# Reviewing mutations in a nanobody against CyaY

The target is the iron-sulfur cluster assembly protein CyaY from Burkholderiaceae: MTETEFLQQVKVLFDAIGEHIEAKEADLDVLAHGAVLEIENDDGQKVIVNQQASMNEVWLASREGGYHFKFADGTWVNTRDGADFWVYLERALALLTA

The starting binder is a 126-residue nanobody: QVQLQESGGGLVAAGGSLRLSCAASGNISSILLMGWYRQAPGKERELVASITNLGYTYYADSVKGRFTISRDNAKNTVYLAMASLKPEDTAVYYCAAATLESLGGEITDPSFWAYWGQGTQVTVSS

Co-folded model of the target and the binder:
């Protein structure tokens, strides 16, 4: 995939994450700036979604670790197990709302 | 604070192999990503390879197929196995680490990394 196509899909993903967090009504703050989207709770704990354009990947990080995703067949999938990004995002967000 | 200590550098003939080690100590539970940079004389530091705490790897194009990054979770140590070495690989090699709080850009940008080792010299003779 080209860099332009990658960046377009990242924008779509980041916008979708922002809408998802607003819809959750979970008292989470979303801050997008540059290549990074931060999701933070009132205690200052964070989940980070970070683009890595040099690798055509999106990274998801929380206090439990970092996961890498590639865009394939219209979706973002984990580069090791092929699982959906949104499954991993929900697990990471659960660390912020527990 | 995290401390990083490199070892394993030295002089090697072209076509040879070396294995670098980077041992992490201190607040190691905060580390999510470790990597190797190198800096040749008169050049800027460049990212060579990286590995996450879960084993996801990255390699610069110039070293793909020749270098292998790995980690030993029990020892909190990351290794760079370098094979088929070339004179162009001559550089000081630096270990670096990133935490959740430092993730905020491209891994190829040195400002991405929160902690750095002191470096170990690798010299490849022609």
């Amino acid at each position: 995939m080209t860099e332009t196509e990658f960046l377009q899909q990242v924008k779509v993903l980041f916008d979708a994450i922002g809408e998802h967090i607003e819809a959750k009504e979970a008292d989470l703050d979303v801050l997008a700036h540059g290549a990074v989207l931060e999701i933070e709770n009132d205690d200052g704990q964070k989940v980070i979604v970070n683009q890595q354009a040099s690798m055509n990947e999106v990274w998801l990080a929380s206090r439990e670790g970092g996961y890498h995703f590639k865009f394939a067949d219209g979706t973002w999938v984990n580069t090791r197990d092929g699982a959906d990004f949104w499954v991993y995002l929900e697990r990471a967000l659960a660390l912020l709302t527990a | 604070q995290v401390q990083l200590q490199e070892s394993g550098g030295g002089l090697v003939a072209a076509g040879g192999s070396l294995r670098l080690s980077c041992a992490a100590s201190g607040n190691i539970s905060s580390i999510l990503l470790m990597g190797w940079y190198r800096q040749a004389p008169g050049k800027e530091r460049e990212l060579v390879a990286s590995i996450t705490n879960l084993g996801y790897t990255y390699y610069a194009d110039s070293v793909k197929g020749r270098f292998t990054i790995s980690r030993d979770n029990a020892k909190n140590t990351v290794y760079l196995a370098m094979a088929s070495l070339k004179p162009e690989d001559t550089a000081v090699y630096y270990c670096a680490a990133a935490t959740l709080e430092s993730l905020g850009g491209e891994i190829t940008d040195p400002s991405f990394w929160a902690y750095w080792g002191q470096g170990t010299q690798v010299t490849v003779s022609s």

The site is a face of target strands bearing Lys46, Ile48, Asn50, Gln52, Trp59, Ala61 and His68, bordered by loops carrying Met55 and Arg80. Numbering is sequential along each chain, not by an antibody scheme. All structures and binding outcomes here are computed, and none is measured.

At the start, the binder's CDR1 meets target Trp59 through Leu33, while CDR2 reaches target Met55, Tyr67, His68 and Arg80. In CDR3, Leu100 covers target Ile48, Ala61 and Ser62, and residues 105 to 107 hydrogen-bond around target Gln52. Each round mutates the incumbent, the best design so far.

## Round 1: Glu101Tyr/Glu106Ser/Phe112Ile

Glu106 lies against target Gln52 and Ala53, hydrogen-bonding to Ser54 and the Ala53 backbone. Phe112 grazes target Asn50, Gln52 and Trp59, and Glu101 has no lasting partner. The predicted effect on binding, judged against the incumbent, is a reduction. The variant cannot be placed reliably. Serine may be too short to keep the bonds of Glu106, but the mutations are not separated.

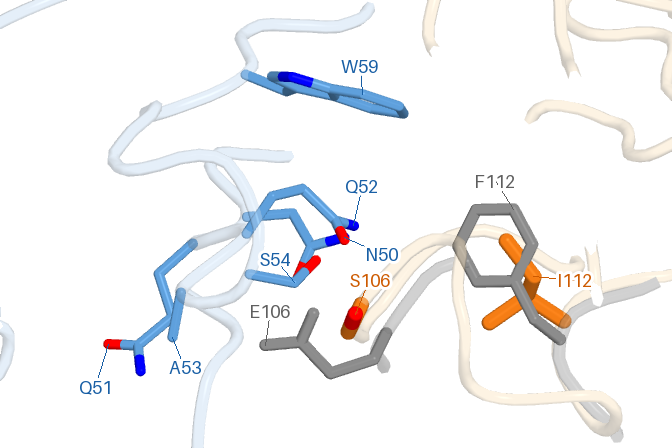
Glu106Ser and Phe112Ile near target Gln52, Ala53 and Trp59, with the variant laid onto the earlier pose (old side chains gray, new orange, target blue). In every panel, a dashed line is a polar contact in that particular model; the discussion ignores those that don't recur across predictions.

## Round 2: Leu32Trp

Leu32, in CDR1, only brushes target Ala61, Ser62 and Gly65. If this mutation is made, binding is predicted to be better. Trp32 rests on target Trp59, Ala61 and Gly66, and binder Thr52 gains a hydrogen bond to the Gly66 backbone, although Leu100 leaves target Ile48. The broad indole probably covers a surface that leucine hardly reaches. The variant becomes the incumbent.

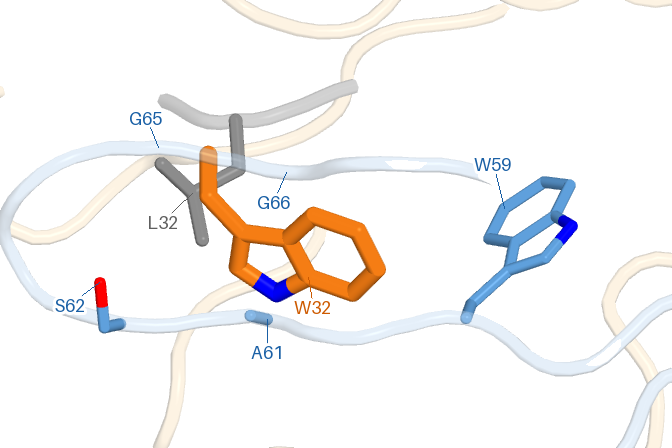
Leu32Trp with target Trp59, Ala61 and Gly66.

## Round 3: Leu54Tyr

Leu54, in CDR2, leans on target Gly65 and Tyr67, and its backbone hydrogen-bonds to target Arg80. For predicted binding, the mutation is very harmful. No dependable binding mode emerges, perhaps because a long, rigid ring does not fit so close to the target backbone.

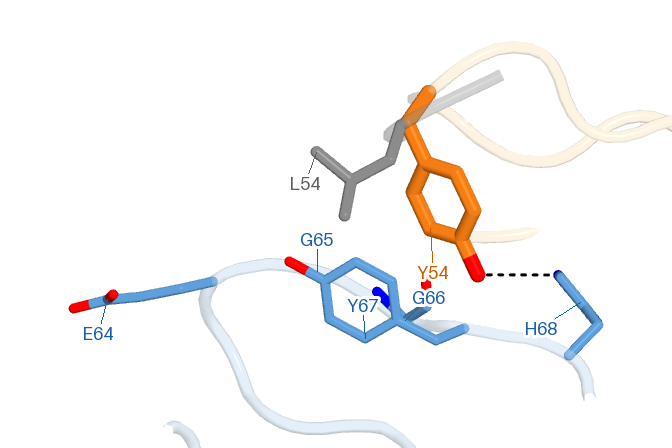
Leu54Tyr with target Gly65, Gly66 and Tyr67.

## Round 4: Leu54Asp

The same leucine, set against target Gly65 and Tyr67, now gives way to a short acid. The binder's modelled grip is thereby loosened. Asp54 only skims target Gly66, Tyr67 and Arg80, and binder Thr52 and Tyr56 lose hold of Gly66. The acid appears to give up nonpolar contact without gaining a firm charge partner in this design.

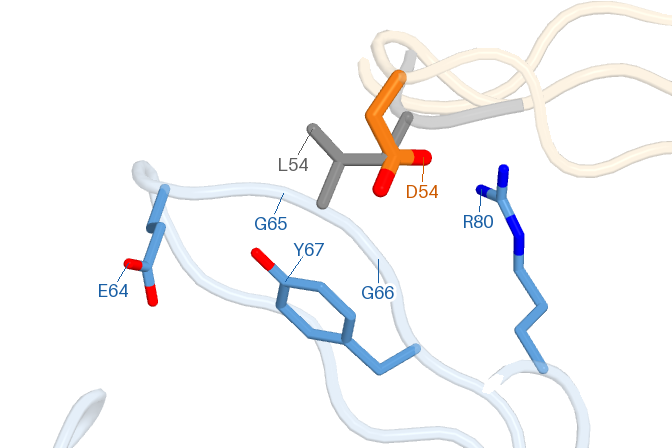
Leu54Asp with target Gly66, Tyr67 and Arg80.

## Round 5: Glu101Gln

Glu101, in CDR3, makes only glancing contact with target Lys46. The variant's predicted affinity sinks far below the incumbent's, and its placement is uncertain. Glutamine keeps the shape but removes the charge, so attraction to the lysine may matter more than the faint contact suggests.

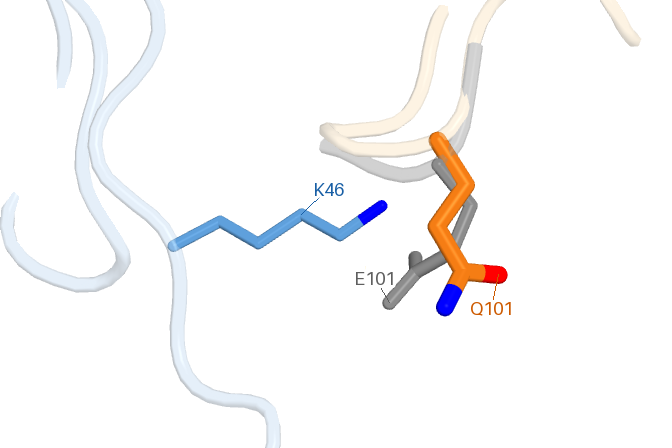
Glu101Gln with target Lys46.

## Round 6: Leu54Phe/Tyr56Phe

Leu54 sits on target Gly65 and Tyr67. Tyr56 spreads over target Gly66, Tyr67, His68, Asn78 and Arg80, with a hydrogen bond to Asn78. The computed effect on binding is a large reduction, with no trustworthy complex. A ring at 54 echoes round 3, so the missing hydroxyl at 56 cannot be assigned the loss.

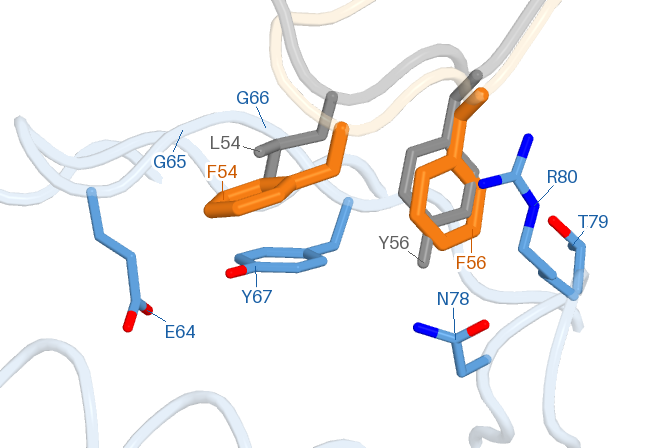
Leu54Phe and Tyr56Phe with target Gly65, Tyr67, Asn78 and Arg80.

## Round 7: Gly104Ala

Gly104, in CDR3, lightly touches target Val36. With alanine here, binding is expected to be poorer. The binder finds no well-defined position, and so faint a contact does not explain why.

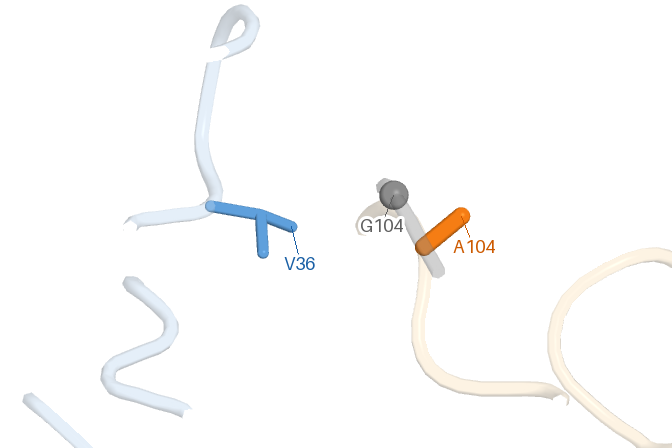
Gly104Ala with target Val36.

## Round 8: Leu54Asp/Gly55Gln/Leu100Trp

Leu54 contacts target Gly65, Tyr67 and Arg80, Gly55 grazes Arg80, and Leu100 lies on target Ala61 and Ser62. For predicted binding, the combination is inconsequential, so the incumbent stays.

Asp54 now forms a salt bridge with target Arg80, which Gln55 only brushes, and Trp100 reaches target Ser62 and Arg63. Binder Tyr56 gains hydrogen bonds to target Glu57 and Thr79, while it and Thr52 leave Gly66. The gains seem to offset the cost of Asp54 alone.

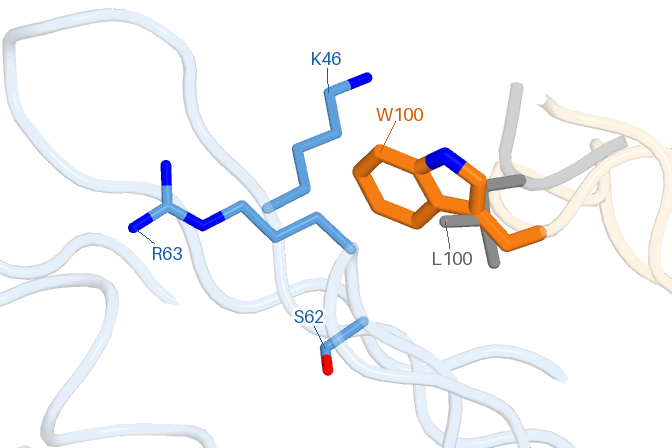
Leu100Trp with target Lys46, Ser62 and Arg63, the old binder laid onto the new pose.

## Round 9: Asn53Lys/Gly55Lys/Leu100Ile

Asn53 hydrogen-bonds to the backbone of target Gly66, Gly55 is near target Arg80, and Leu100 covers target Ala61 and Ser62. With these mutations, the predicted grip is greatly loosened. No reliable arrangement results. Lysines near Arg80 could be repelled, though the loss of asparagine or the branching of isoleucine might also contribute.

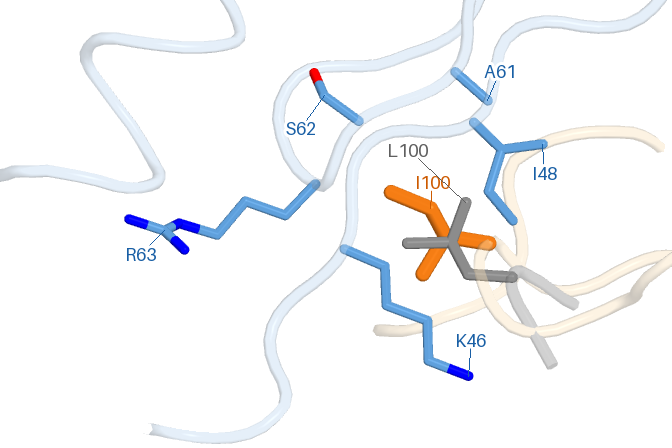
Leu100Ile with target Ile48, Ala61 and Ser62.

## Round 10: Trp32Phe/Tyr58Ser

Trp32 covers target Trp59, Ala61 and Gly66, and Tyr58 rests against target Met55. The variant's computed affinity falls far below the incumbent's, and the model cannot settle on a complex. Both mutations remove aromatic surface from the interface, and either could be responsible.

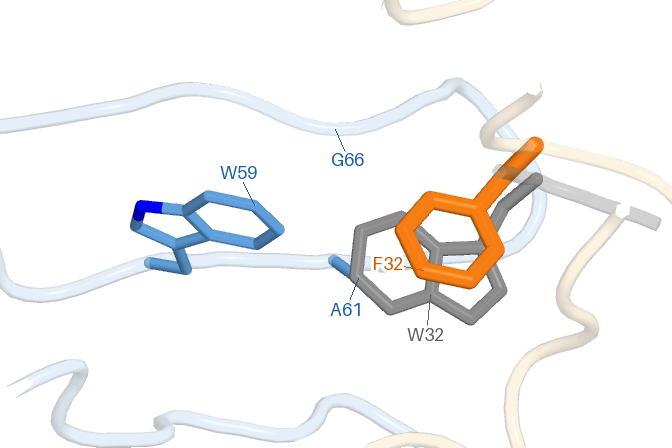
Trp32Phe with target Trp59, Ala61 and Gly66.

## Round 11: Glu101His

Glu101 lies at the edge of target Lys46. The expected effect of histidine on binding is a reduction. Placement is again unreliable. Like glutamine, histidine lacks the negative charge, which supports an electrostatic role for this position.

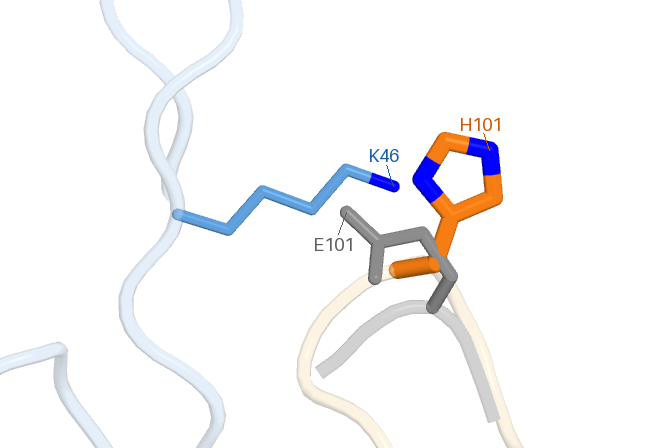
Glu101His with target Lys46.

## Round 12: Ile107Phe

Ile107 nestles against target Gln52, Met55 and Trp59, and its backbone hydrogen-bonds to Gln52. If it becomes phenylalanine, binding is predicted to be poorer. The variant has no convincing bound position. The ring may be too large for this niche and disturb the backbone bond.

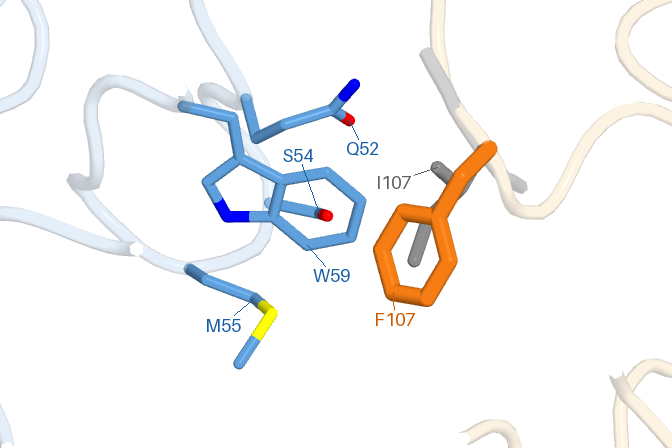
Ile107Phe with target Gln52, Met55 and Trp59.

## Round 13: Leu103Asn/Ile107Leu

Leu103 lies against target Glu38, and Ile107 against target Gln52, Met55 and Trp59. For modelled binding, the pair makes little difference and is not carried forward. Asn103 hydrogen-bonds to target Glu38, and Leu107 keeps all of isoleucine's contacts, with small rearrangements elsewhere. An aliphatic side chain of equal size seems to serve at 107.

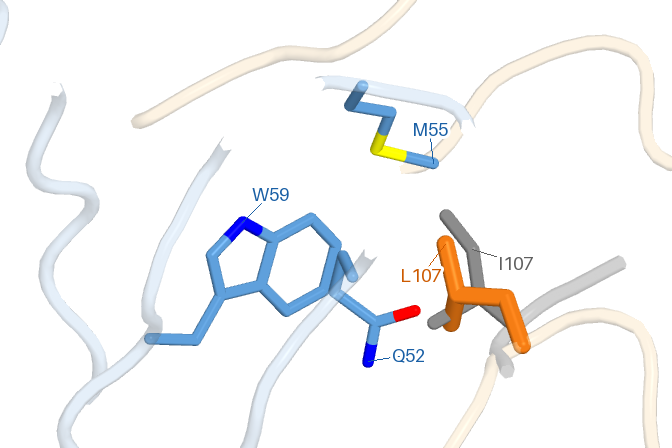
Ile107Leu with target Gln52, Met55 and Trp59.

## Round 14: Thr52Ile/Ile107Val

Binder Thr52 touches target Gly66 and His68 and hydrogen-bonds to the Gly66 backbone, while Ile107 occupies its niche beside target Trp59. After both mutations, the computed grip is much looser, and no credible complex forms. Isoleucine lacks threonine's hydroxyl and valine fills less space, but their shares of the loss are unknown.

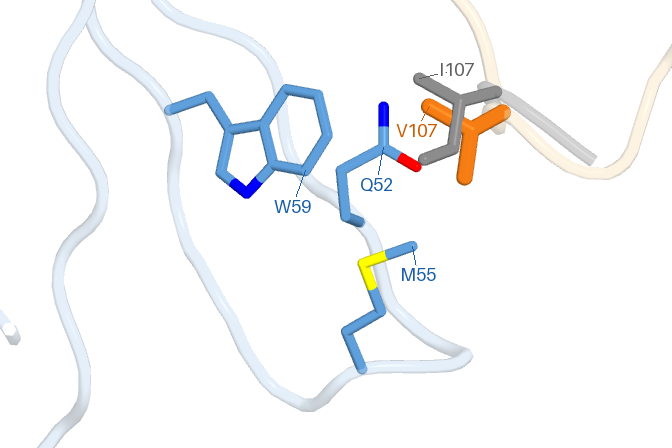
Ile107Val with target Gln52, Met55 and Trp59.

## Round 15: Leu54Asp/Leu100Trp/Phe112Ser

Leu54 meets target Gly65, Tyr67 and Arg80, Leu100 covers target Ala61 and Ser62, and Phe112 skims target Asn50 and Gln52. The variant's predicted affinity rises far above the incumbent's, and it takes over.

Asp54 forms a salt bridge with target Arg80, and Trp100 spans target Lys46, Ile48, Ala61, Ser62 and Arg63. Ser112 makes no lasting contact. Binder Tyr56 hydrogen-bonds to target Glu57 and Thr79. In exchange, Trp32 leaves target Ala61, Leu33 leaves target Trp59, and Thr52 loses its bond to target Gly66.

Tryptophan suits this patch because its face can cover both nonpolar residues and the aliphatic stems of lysine and arginine. Yet round 8 shares Asp54 and Trp100 with no predicted gain, differing only at 55 and 112. Removing the bulk of Phe112 may let CDR3 seat more fully, but no variant isolates that mutation.

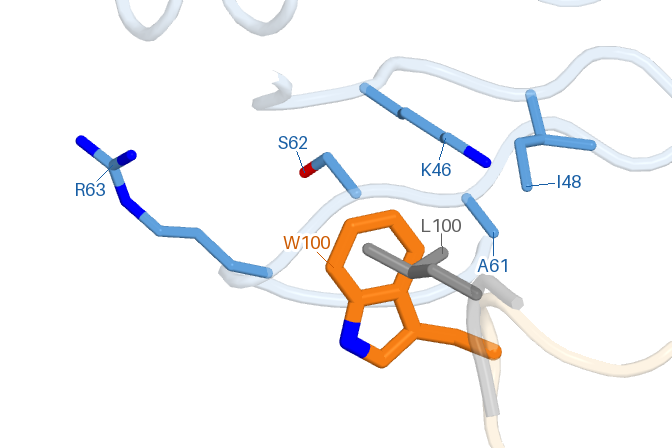
Leu100Trp with target Lys46, Ile48, Ala61, Ser62 and Arg63.

## Round 16: Ile31Leu/Gly55Gln

Ile31 has no persistent contact with the target, and Gly55 grazes target Arg80. The predicted effect on binding, judged against the new incumbent, is an improvement, and both mutations are kept. Leu31 and Gln55 engage the target no more than their predecessors, but binder Leu33 regains target Trp59. The benefit may come from loop shape, since the mutated residues' own contacts do not explain it.

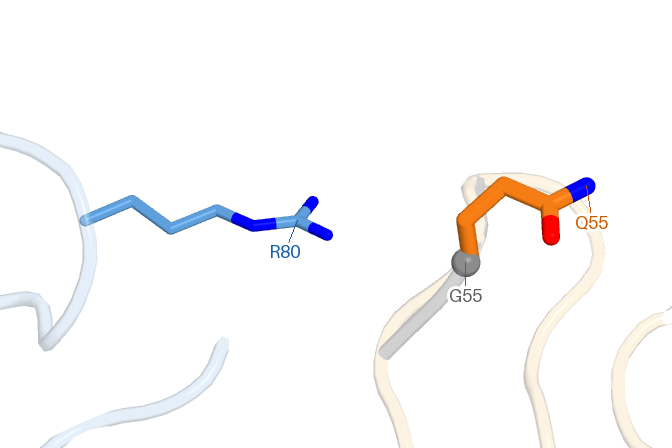
Gly55Gln with target Arg80.

## Round 17: Gly104Leu/Ser111Arg

Gly104 brushes target Val36, and Ser111 has no regular partner. If both are mutated, binding is expected to be comparable, so the incumbent stands. Leu104 still only grazes target Val36, and Arg111 stays unengaged. Leucine's tolerance here argues against a simple lack of room in round 7, although the surrounding design has changed.

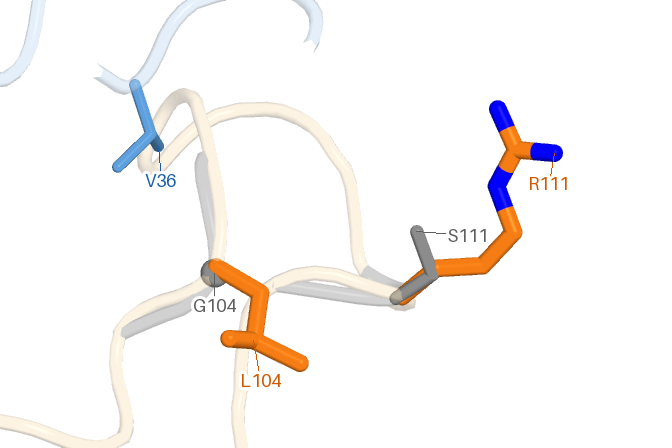
Gly104Leu and Ser111Arg with target Val36.

## Round 18: Gly105Ser/Glu106Arg

The Gly105 backbone hydrogen-bonds to target Asn50 and Gln52. Glu106 lies along target Gln51, Gln52 and Ala53, bonding to Gln51 and the Ala53 backbone. For predicted binding, the pair is harmful.

Ser105 shifts to target Gln51 and a backbone bond with Ala53, while Arg106 forms a salt bridge with target Glu3. Farther away, binder Trp32, Tyr58 and Trp100 lose target Gly66, Met55 and Lys46, respectively, though Thr52 and Asp54 gain contacts. The new interactions apparently do not repay the displacement of the loop.

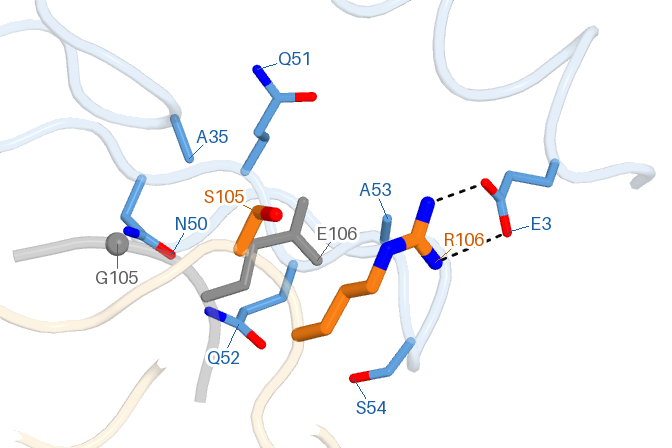
Gly105Ser and Glu106Arg with target Glu3, Asn50, Gln51, Gln52 and Ala53.

## Round 19: Ile107Thr

Ile107 presses against target Gln52 and Trp59, with its backbone bonded to Gln52. With threonine in its place, the modelled grip is loosened. Thr107 keeps the backbone bond and the Trp59 contact and adds a hydrogen bond to Gln52, but no longer lies snugly against that residue. Nonpolar bulk seems worth more here than the added bond.

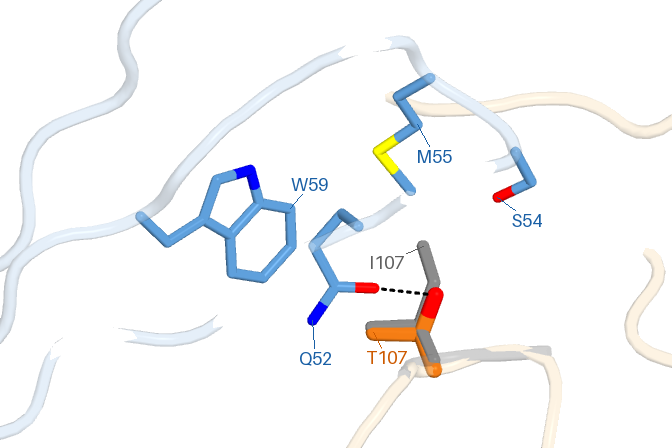
Ile107Thr with target Gln52, Met55 and Trp59.

## The resulting design

The best design is the round 16 variant, carrying Ile31Leu/Leu32Trp/Leu54Asp/Gly55Gln/Leu100Trp/Phe112Ser. It is predicted to bind far better than the start, with a confidently modelled interface.

Its sequence is: QVQLQESGGGLVAAGGSLRLSCAASGNISSLWLMGWYRQAPGKERELVASITNDQYTYYADSVKGRFTISRDNAKNTVYLAMASLKPEDTAVYYCAAATWESLGGEITDPSSWAYWGQGTQVTVSS

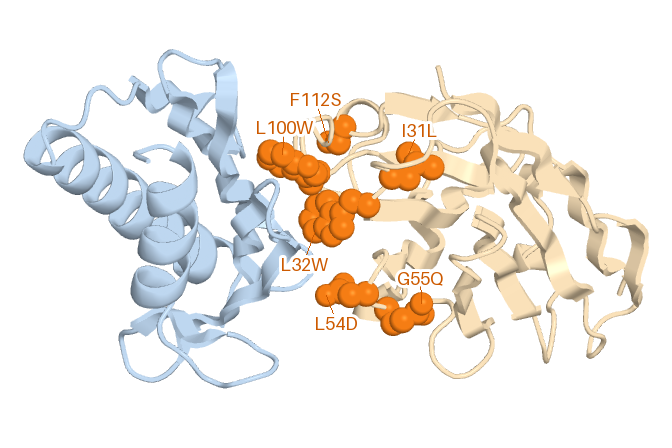
The whole final complex, with the target pale blue, the binder pale orange and side chains that differ from the start as orange spheres.

## What CyaY wants from a binder

The predictions favor broad aromatic cover of the target's strands. Binder Trp32, the only mutation to improve predicted binding by itself, lies on target Trp59 and Gly66. Trp100, favored as part of a combination, covers the patch from target Lys46 and Ile48 to Arg63. Binder Leu33 and Leu103 also meet Trp59, as does position 107, which prefers isoleucine or, apparently, leucine.

Around this center, the predictions favor acids facing the target's basic residues: Glu101 near Lys46, and Asp54 against Arg80, the latter only alongside Trp100 and best with Ser112 too. They also favor keeping binder Gly105 and Glu106, which hydrogen-bond along target Asn50 to Ala53, Tyr56 bonded to target Glu57 and Thr79, and Tyr58 against target Met55, though these were only changed in combinations.

The models disfavor aromatic rings at binder positions 54 and 107, threonine at 107, loss of the charge at 101 and, less certainly, lysines near target Arg80. A new hydrogen bond or salt bridge is not enough for a predicted gain when it comes at the cost of existing contacts.